The target is 5-formyltetrahydrofolate cyclo-ligase from Hyphomicrobiales.

Target sequence: MHELTPDYRVQPATHRSGGSDVARWRRAERKRLIDARMALDPDERNRRSKRIASRLEAALGRPGGRILAAYWPVRGEPDLRNWMIRAFERGSRIALPIVIAKNRPLEFSLWSPGDRLERGVWDMLVPARGTAVQPDVIVAPGVGFDEADHRLGYGGGLLDRTLAAMSRKPQVIGVGYAESRIRTIYPQPFDVPMDFVVTDG

Starting minibinder sequence: DRPLTKEEKKMLKKFKKGAKKIIKIFDDDDLDGDEKFDKLQKLKKKFPVDEFNKMGDPHKELNDKLLEIANAVAATFD

Predicted structure:
């Protein structure tokens, strides 16, 4: 796939595959970045995750009573679960994302260390005492982050859809390994930039 | 943490199998989002979630694997 310019936009009136070109480029770039982070050995992944967690703590400052939406790591994402536990122990409330349906915004449910899941329908697994909440901060893993802090996710647009539906805008902090920094994701009108990005670089 | 019971080990093995299948669906570039959603819904029927919900005090490893699965499903559509 050849390189596209950072400002490239789909040309709607020409039947050109411009949007298909960005989508194809993003698909290839996701594969490259995911393969690279999956190649990290466990000790290296742990070391980098600790550095990201330390920088995230520094960026967030005092924990307070804020609701922090976190994530459970998959596909080689930074493992911030020890940070989640520490933030909870220091007085923050932790929420995890709940998929309602493929085309619906995420909801967020409070989570505590040791919570038992219940009513575990696959796309509706929630902590047993889960309460739907509006997060103050969303910590969002990304496959890539461009120089303007746009996030390259997995291609479904679920986070962007969720942010668009929120009445009160949370602070959105991207997290990723140093290699997730790339020059551009070829941002489109629906791409929402992060408020800032934390890496181990 | 306490050791897993024999029943818990069997269930964890099923969860690990399911998680691998979710990742394969996730990674399949030949599937669009609707096709991925349909395949995930079919896979959901094979998970022993009702059996898990009947357990009184499930091991932390089972809870953690289910959280991983839920987030892998969310990531599929992210």
């Amino acid at each position: 796939m050849h390189e596209l310019t950072p400002d490239y936009r789909v040309q709607p009136a020409t039947h050109r595959s411009g949007g298909s070109d960005v989508a194809r480029w993003r698909r290839a770039e996701r594969k490259r970045l995911i393969d690279a982070r999956m190649a990290l050995d466990p000790d290296e992944r742990n070391r980098r995750s600790k550095r990201i967690a330390s920088r995230l703590e520094a960026a967030l400052g005092r924990p307070g009573g804020r609701i922090l939406a976190a994530y459970w790591p998959v596909r080689g994402e930074p493992d911030l679960r020890n940070w989640m536990i520490r933030a909870f122990e220091r007085g923050s409330r932790i929420a995890l994302p709940i998929v309602i349906a493929k085309n619906r915004p995420l909801e967020f449910s409070l989570w505590s260390p040791g919570d038992r899941l219940e009513r575990g329908v696959w796309d509706m697994l929630v902590p047993a005492r889960g309460t739907a909440v509006q997060p103050d901060v969303i910590v969002a893993p990304g496959v890539g982050f461009d120089e303007a802090d746009h996030r390259l996710g997995y291609g479904g647009g679920l986070l962007d859809r969720t942010l668009a539906a929120m009445s009160r805008k949370p602070q959105v902090i991207g997290v990723g390994y140093a290699e997730s920094r790339i020059r551009t994701i070829y941002p489109q009108p629906f791409d929402v930039p992060m408020d800032f990005v934390v890496t181990d670089g | 943490d306490r050791p897993l019971t024999k029943e818990e080990k069997k269930m964890l093995k099923k969860f690990k199998k399911g998680a691998k299948k979710i990742i394969k669906i996730f990674d399949d570039d030949d599937l669009d989002g609707d096709e991925k959603f349909d395949k995930l819904q079919k896979l959901k029927k094979k998970f022993p979630v009702d059996e898990f919900n009947k357990m009184g005090d499930p091991h932390k490893e089972l809870n953690d694997k289910l959280l991983e699965i839920a987030n892998a499903v969310a990531a599929t559509f992210d």

Structures and outcomes alike are computed: a prediction of the interface, rather than an experiment, decides how each candidate fares.

Candidate 1 introduces F26M into the starting design and is predicted to impair binding. In the binder's first helix, Phe26 rests against the target's Arg75 and Tyr154, both good partners for an aromatic ring. With methionine here, the complex cannot be modelled reliably, so there are no new contacts to explain the result. The starting design remains the current lead.

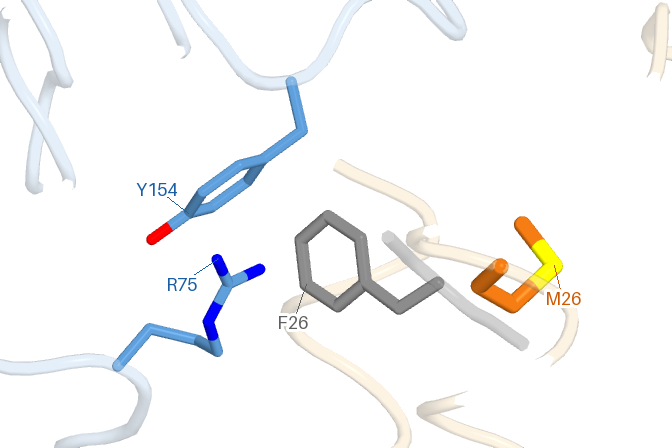
F26M overlaid on the earlier pose near target Arg75 and Tyr154, with the old side chain in gray, the new one in orange and target residues in blue. Each close-up shows one of several predicted models, with close polar atoms joined by dashes; a bond that most other predictions lack is treated as absent in the text.

Candidate 2, F26L+D78P, comes out behind in the prediction. The binder's C-terminal Asp78 forms a salt bridge with target Arg151 and hydrogen bonds with the target backbone from Tyr154 to Gly157 and at Leu159. Proline has no amide hydrogen and restricts the chain, which may suit this loop poorly. However, the variant's placement is uncertain and the ring at binder position 26 is also gone, so neither edit can be singled out.

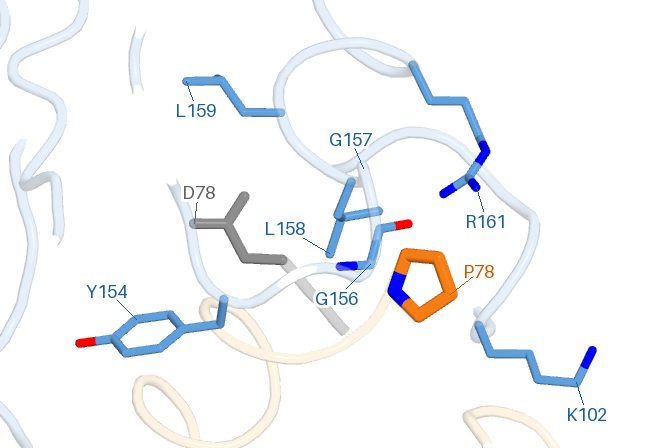
D78P overlaid on the earlier pose, with target Tyr154, Gly156, Gly157 and Leu159.

With L40H+D78K, candidate 3 is predicted to bind more weakly. Leu40, in the binder's second helix, offers a nonpolar surface to target Trp122, and histidine is more polar. Lysine at the binder's terminus would bring a positive side chain near target Arg151. Either change could be responsible, and no dependable structure emerges to separate them.

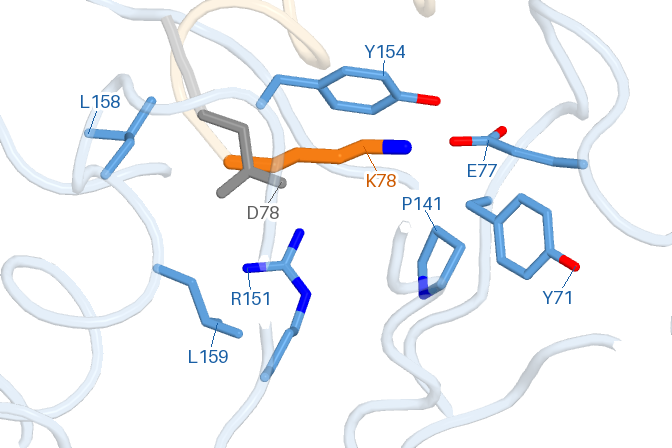
D78K with target residues including Tyr71, Glu77, Arg151 and Tyr154.

For candidate 4, L40M+N71D, the predicted effect is strongly negative. Asn71, in the binder's fourth helix, lies against target Trp72 and hydrogen bonds to its backbone. Aspartate has a similar shape but adds a charge and lacks the amide donor, which may undo that pairing. Methionine could also disturb the contact of binder position 40 with target Trp122. The binding mode is unresolved, and both edits are dropped.

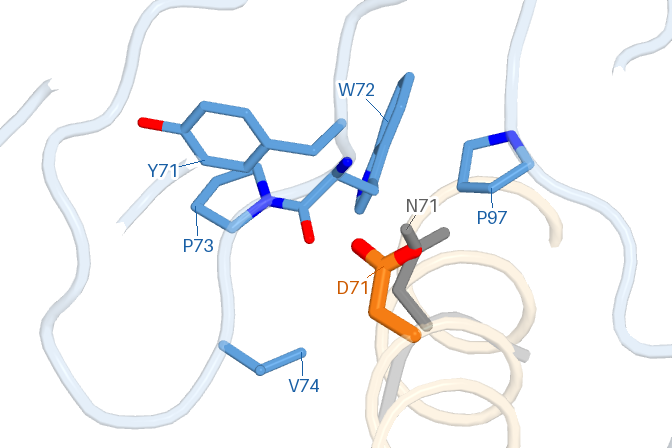
N71D superimposed on the earlier pose beside target Tyr71, Trp72, Pro73 and Val74.

Candidate 5 carries A74V and is predicted to improve binding. Ala74, in the binder's fourth helix, only grazes target Val99 and Leu158, whereas valine sits against target Pro97, Val99 and Leu106. Its extra methyl groups probably fill nonpolar space that alanine leaves open. Elsewhere, the backbone of binder Gly56 gains a hydrogen bond to target Arg116. This candidate becomes the current lead, and A74V is carried forward.

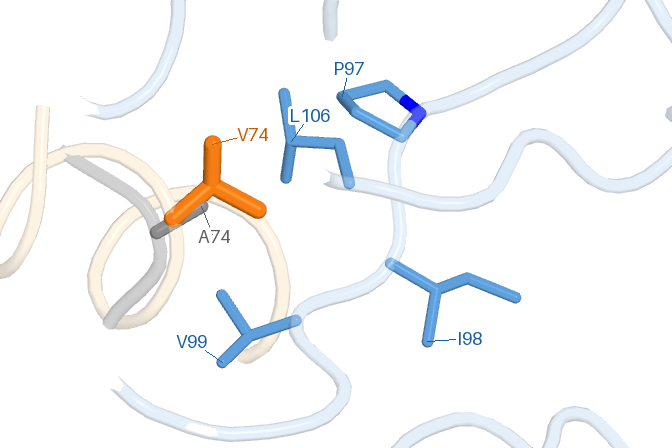
A74V among target Pro97, Ile98, Val99 and Leu106.

Candidate 6 adds E68K and falls far behind the current lead in the prediction. Glu68, in the binder's fourth helix, makes only marginal contact with target Trp72, Pro73 and Val74, while lysine settles against that valine. Binder Asn63 gains a hydrogen bond to the backbone of target Leu117, and binder Gly56 loses its bond to target Arg116. These modest shifts do not explain so large a decline, though the charge reversal may contribute.

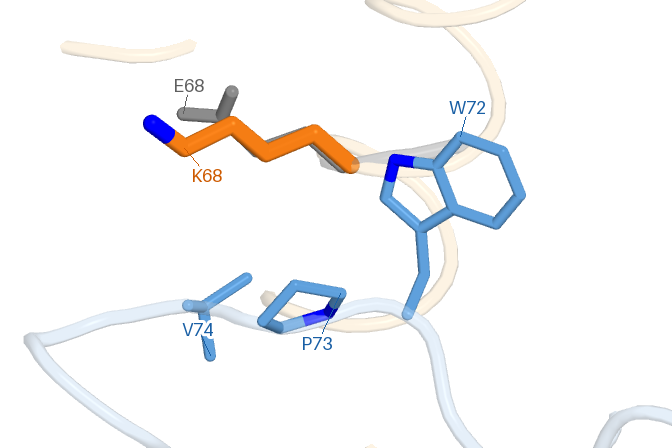
E68K beside target Trp72, Pro73 and Val74.

G56H+L67H, in candidate 7, is predicted to impair binding severely. Leu67, in the binder's fourth helix, contacts both Trp72 and Leu117 of the target, a hydrophobic setting likely to disfavor histidine. Gly56 lies in a binder loop that reaches target Arg116, and adding a side chain could alter the loop's shape. The variant has no reliable placement, and each edit's share is unknown.

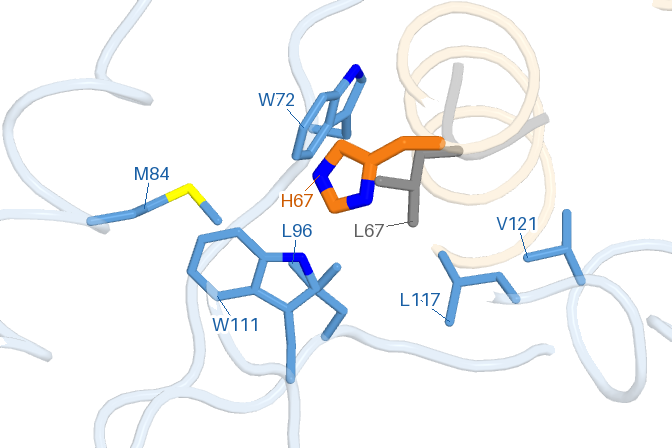
L67H overlaid on the earlier pose, with target Trp72, Leu96, Trp111 and Leu117.

Candidate 8 combines I22W+F52K and is predicted to bind much more weakly. In the current lead, neither Ile22 in the first helix nor Phe52 in the third contacts the target consistently, so lost contacts do not account for the result. The edited complex is poorly defined. A bulky tryptophan, or a charge in place of an aromatic ring, might disrupt the binder's own packing.

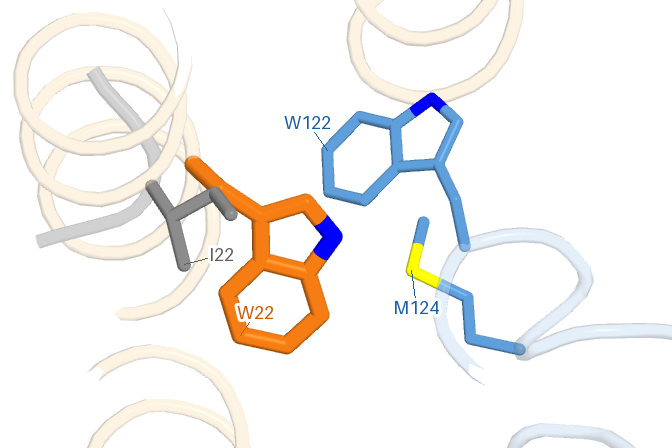
I22W superimposed on the earlier pose near target Trp122 and Met124.

The predicted effect of F37S, candidate 9, is large and negative. Phe37 extends from the binder's second helix onto target Ala101 and Lys102, where a ring can cover a methyl group and the hydrocarbon part of a lysine. Serine is probably too small and polar to do the same, although the variant cannot be positioned well enough to confirm this.

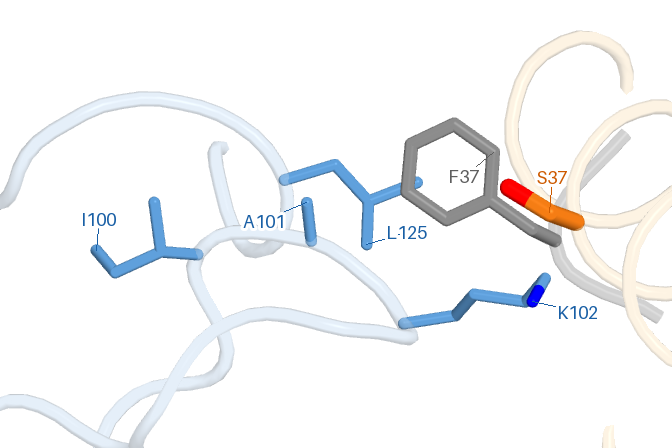
F37S overlaid on the earlier pose, with target Ile100, Ala101, Lys102 and Leu125.

Candidate 10, E68R+N71E, comes out far behind in the prediction and yields no trustworthy complex. It reverses the charge at binder position 68 and replaces the binder asparagine that bonds to the backbone of target Trp72. The result resembles those of candidates 4 and 6, suggesting that a positive charge at 68, an acid at 71, or both are unfavorable.

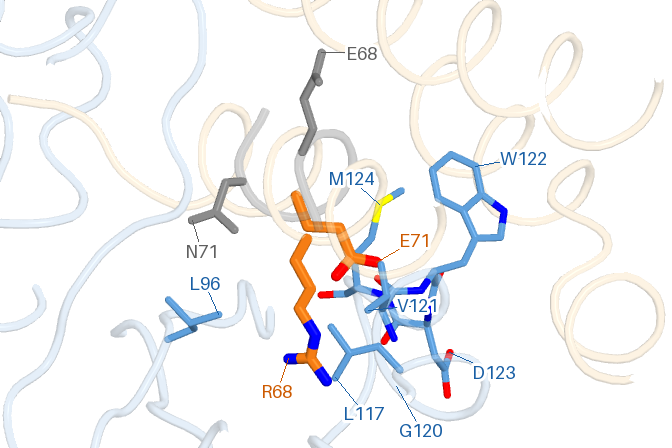
E68R+N71E superimposed on the earlier pose, with target Leu96, Leu117 and Gly120 through Met124.

Candidate 11 introduces G33N and is predicted to bind far more weakly. Gly33, in the binder's second helix, just brushes target Lys102. There may be little room for a side chain here, whether against the target or within the binder, but the variant's arrangement is too uncertain to show a clash.

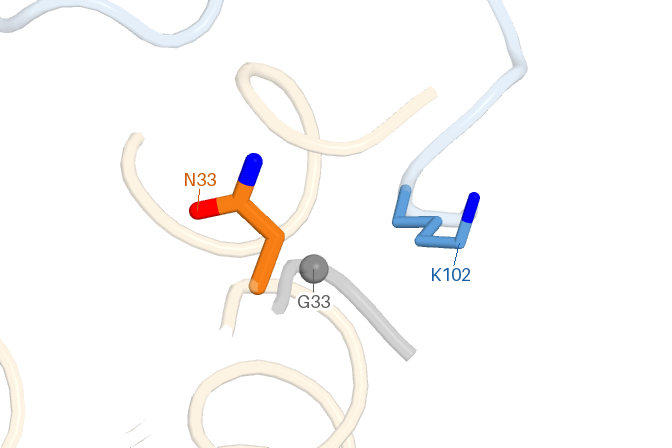
G33N overlaid on the earlier pose next to target Lys102.

With N63Q, candidate 12 leaves predicted binding essentially unchanged. Asn63, in the binder's fourth helix, lightly contacts target Asp115, Arg116 and Leu117. The longer glutamine hydrogen bonds to the backbone of that leucine, while binder Gly56 loses its bond to target Arg116. The new bond brings no net advantage, and the edit is not kept.

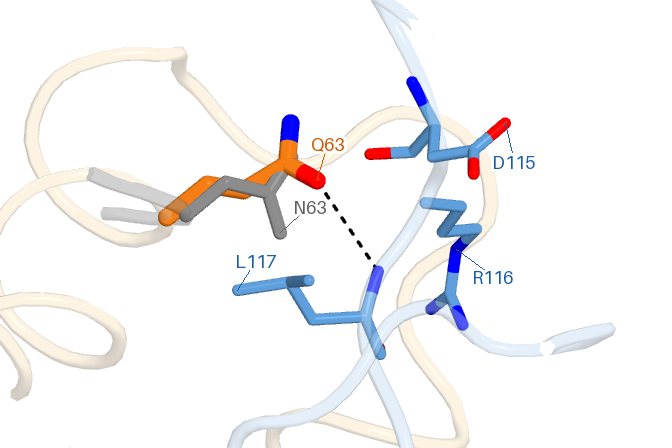
N63Q with target Asp115, Arg116 and Leu117.

V49K, in candidate 13, is predicted to impair binding greatly. Val49, in the binder's third helix, has no persistent target contact in the current lead, and the lysine variant has no well-defined bound position. The contacts therefore offer no explanation. One possibility is that the valine helps hold the binder's helices together.

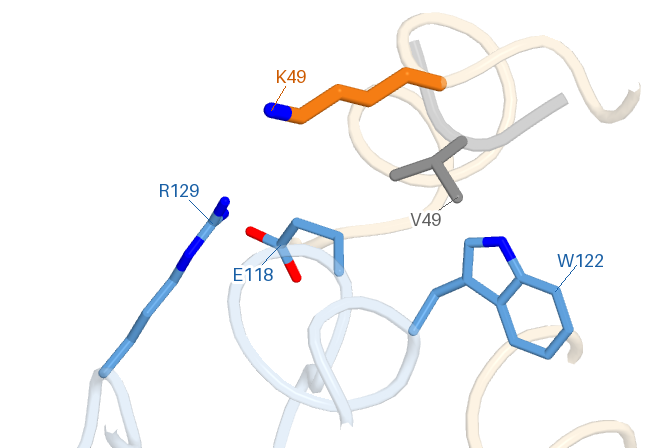
V49K superimposed on the earlier pose near target Glu118, Trp122 and Arg129.

For candidate 14, V73Y, the predicted effect is sharply negative. Val73, in the binder's fourth helix, makes a nonpolar contact with target Met124. Tyrosine is much larger and may not fit where this helix approaches the target. Crowding remains an inference, because the edited complex cannot be modelled with confidence.

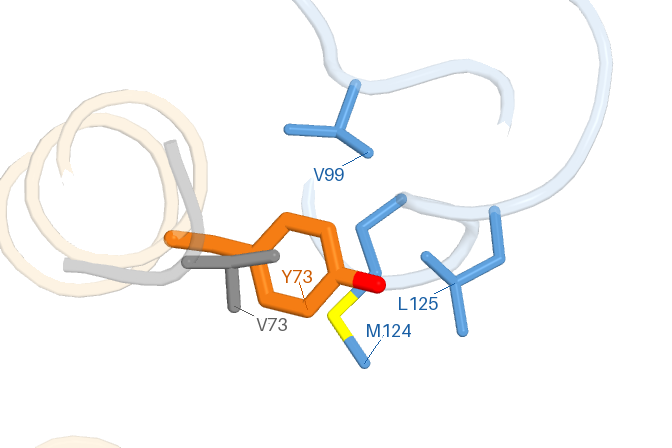
V73Y overlaid on the earlier pose, with target Val99, Met124 and Leu125.

Candidate 15 carries D64V and comes out behind in the prediction. Asp64, in the binder's fourth helix, lies against target Trp72 and bonds to it through the binder backbone. Valine retains only glancing contact with target Trp72 and Arg81, and the bond from binder Gly56 to target Arg116 disappears too. The branched side chain may shift the helix, and the lost negative charge may have suited the nearby Arg81.

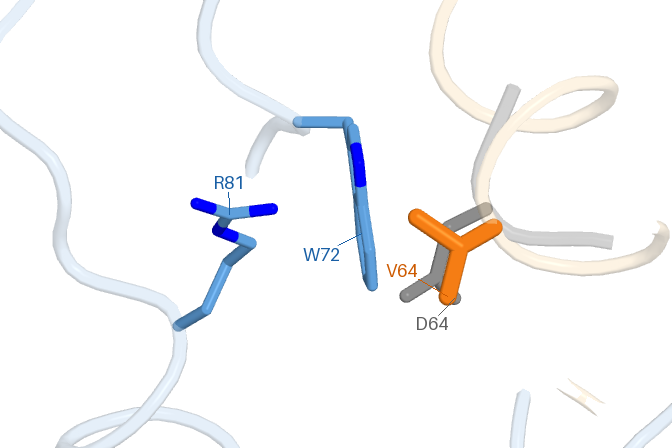
D64V beside target Trp72 and Arg81.

Candidate 16 applies F26M to the current lead, which contains A74V, and is predicted to bind more tightly. Here binder Phe26 contacts only target Tyr154, whereas the flexible methionine also reaches target Arg75. The bond from binder Gly56 to target Arg116 is lost, so it appears dispensable. The same edit is unfavorable in candidate 1, which differs only in lacking A74V; the valine perhaps seats the binder in a way that lets methionine fit. The current lead now carries F26M+A74V.

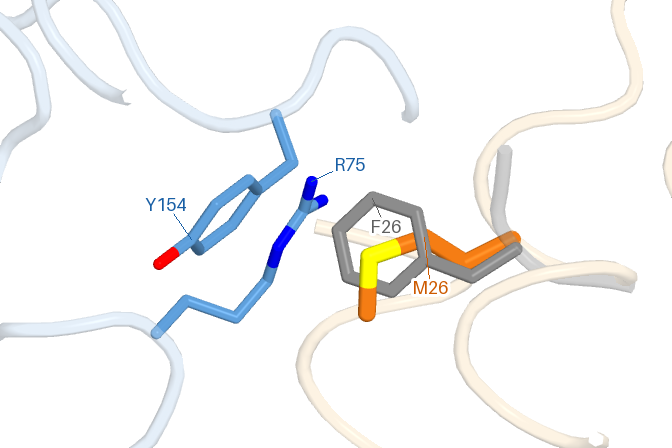
F26M with target Arg75 and Tyr154.

Candidate 17 adds F47L+D78S and comes out ahead in the prediction. In the loop after the binder's second helix, Phe47 scarcely meets target Trp122, while Leu47 hydrogen bonds through its backbone to target Arg119. At the binder's terminus, Ser78 gives up aspartate's salt bridge and its bonds to the target's glycine-rich loop, and holds target Arg151 by a backbone hydrogen bond instead.

The second helix also changes partners. Binder Phe37 gains contact with target Val99, binder Gln41 bonds to the backbone of target Trp122, and the backbone of binder Lys44 bonds to target Arg119. Binder Lys44 and Val73 no longer rest on that tryptophan, and binder Asp34 loses its salt bridge to target Lys102. The benefit may come from this broader rearrangement and cannot be assigned to either edit alone. Both enter the current lead.

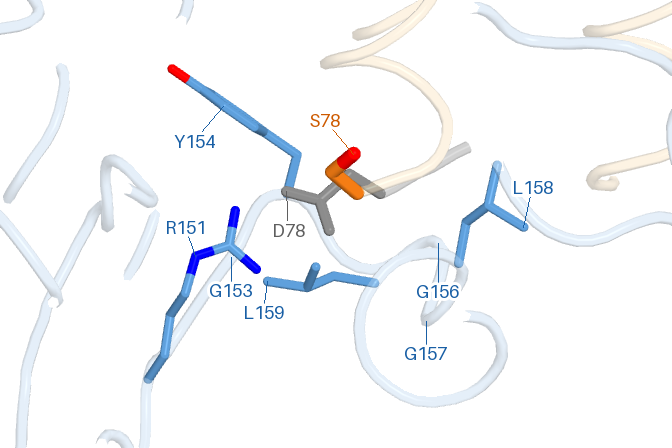
D78S with target Arg151 and nearby Gly153, Tyr154, Gly156 and Gly157.

Candidate 18, F52L, is about level with the current lead in the prediction. Phe52, in the binder's third helix, now lies against target Arg116, which leucine hardly reaches. That contact apparently contributes little, and a smaller nonpolar residue seems adequate. The edit is not carried forward.

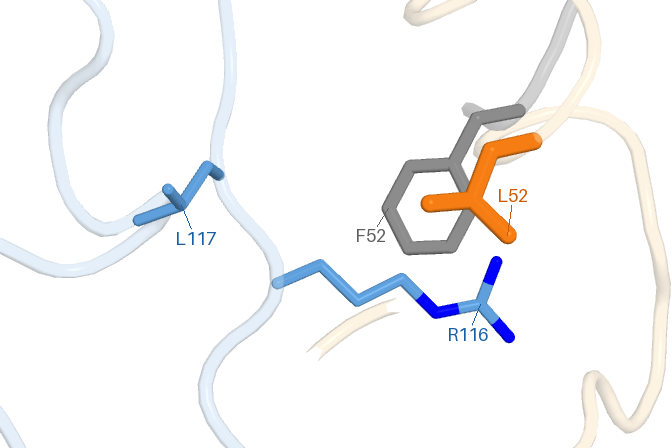
F52L near target Arg116 and Leu117.

The best design overall is candidate 17, with F26M+F47L+A74V+D78S. It is predicted to bind far more tightly than the starting design, and its interface is modelled with confidence.

Final sequence: DRPLTKEEKKMLKKFKKGAKKIIKIMDDDDLDGDEKFDKLQKLKKKLPVDEFNKMGDPHKELNDKLLEIANAVVATFS

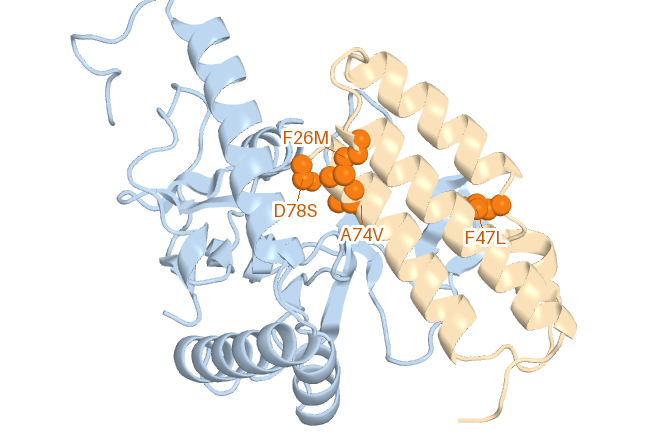
The final complex, with the target in pale blue, the binder in pale orange and the side chains of F26M+F47L+A74V+D78S as orange spheres.

Against this target, the predictions favor a fourth helix with closely fitted nonpolar side chains. Binder Leu67 covers target Trp72 and Leu117, binder Val73 and Val74 meet the patch around target Val99, and binder Phe77 contacts target Val99 and Leu158. Size matters: valine is preferred to alanine at 74, but tyrosine at 73 is strongly disfavored. Binder Asp64 and Asn71 supply hydrogen bonds to target Trp72 and are best retained along with binder Glu68, although the evidence at 71 comes only from paired edits.

Elsewhere on the binder, the predictions favor a large hydrophobic residue at 37, facing target Ala101 and Lys102, and methionine at 26, facing target Arg75 and Tyr154, provided binder Val74 is present. Leucine at 47 and serine at 78 are favored together, with backbone bonds to target Arg119 and Arg151, so the terminal side chain need not be acidic. The binder edits to avoid are G33N, F37S, V49K, D64V, E68K and V73Y, several of them at positions that had little target contact when edited. Histidine at 67, an acid at 71, and proline or lysine at 78 also look unfavorable, with less certainty because each is tested alongside another edit.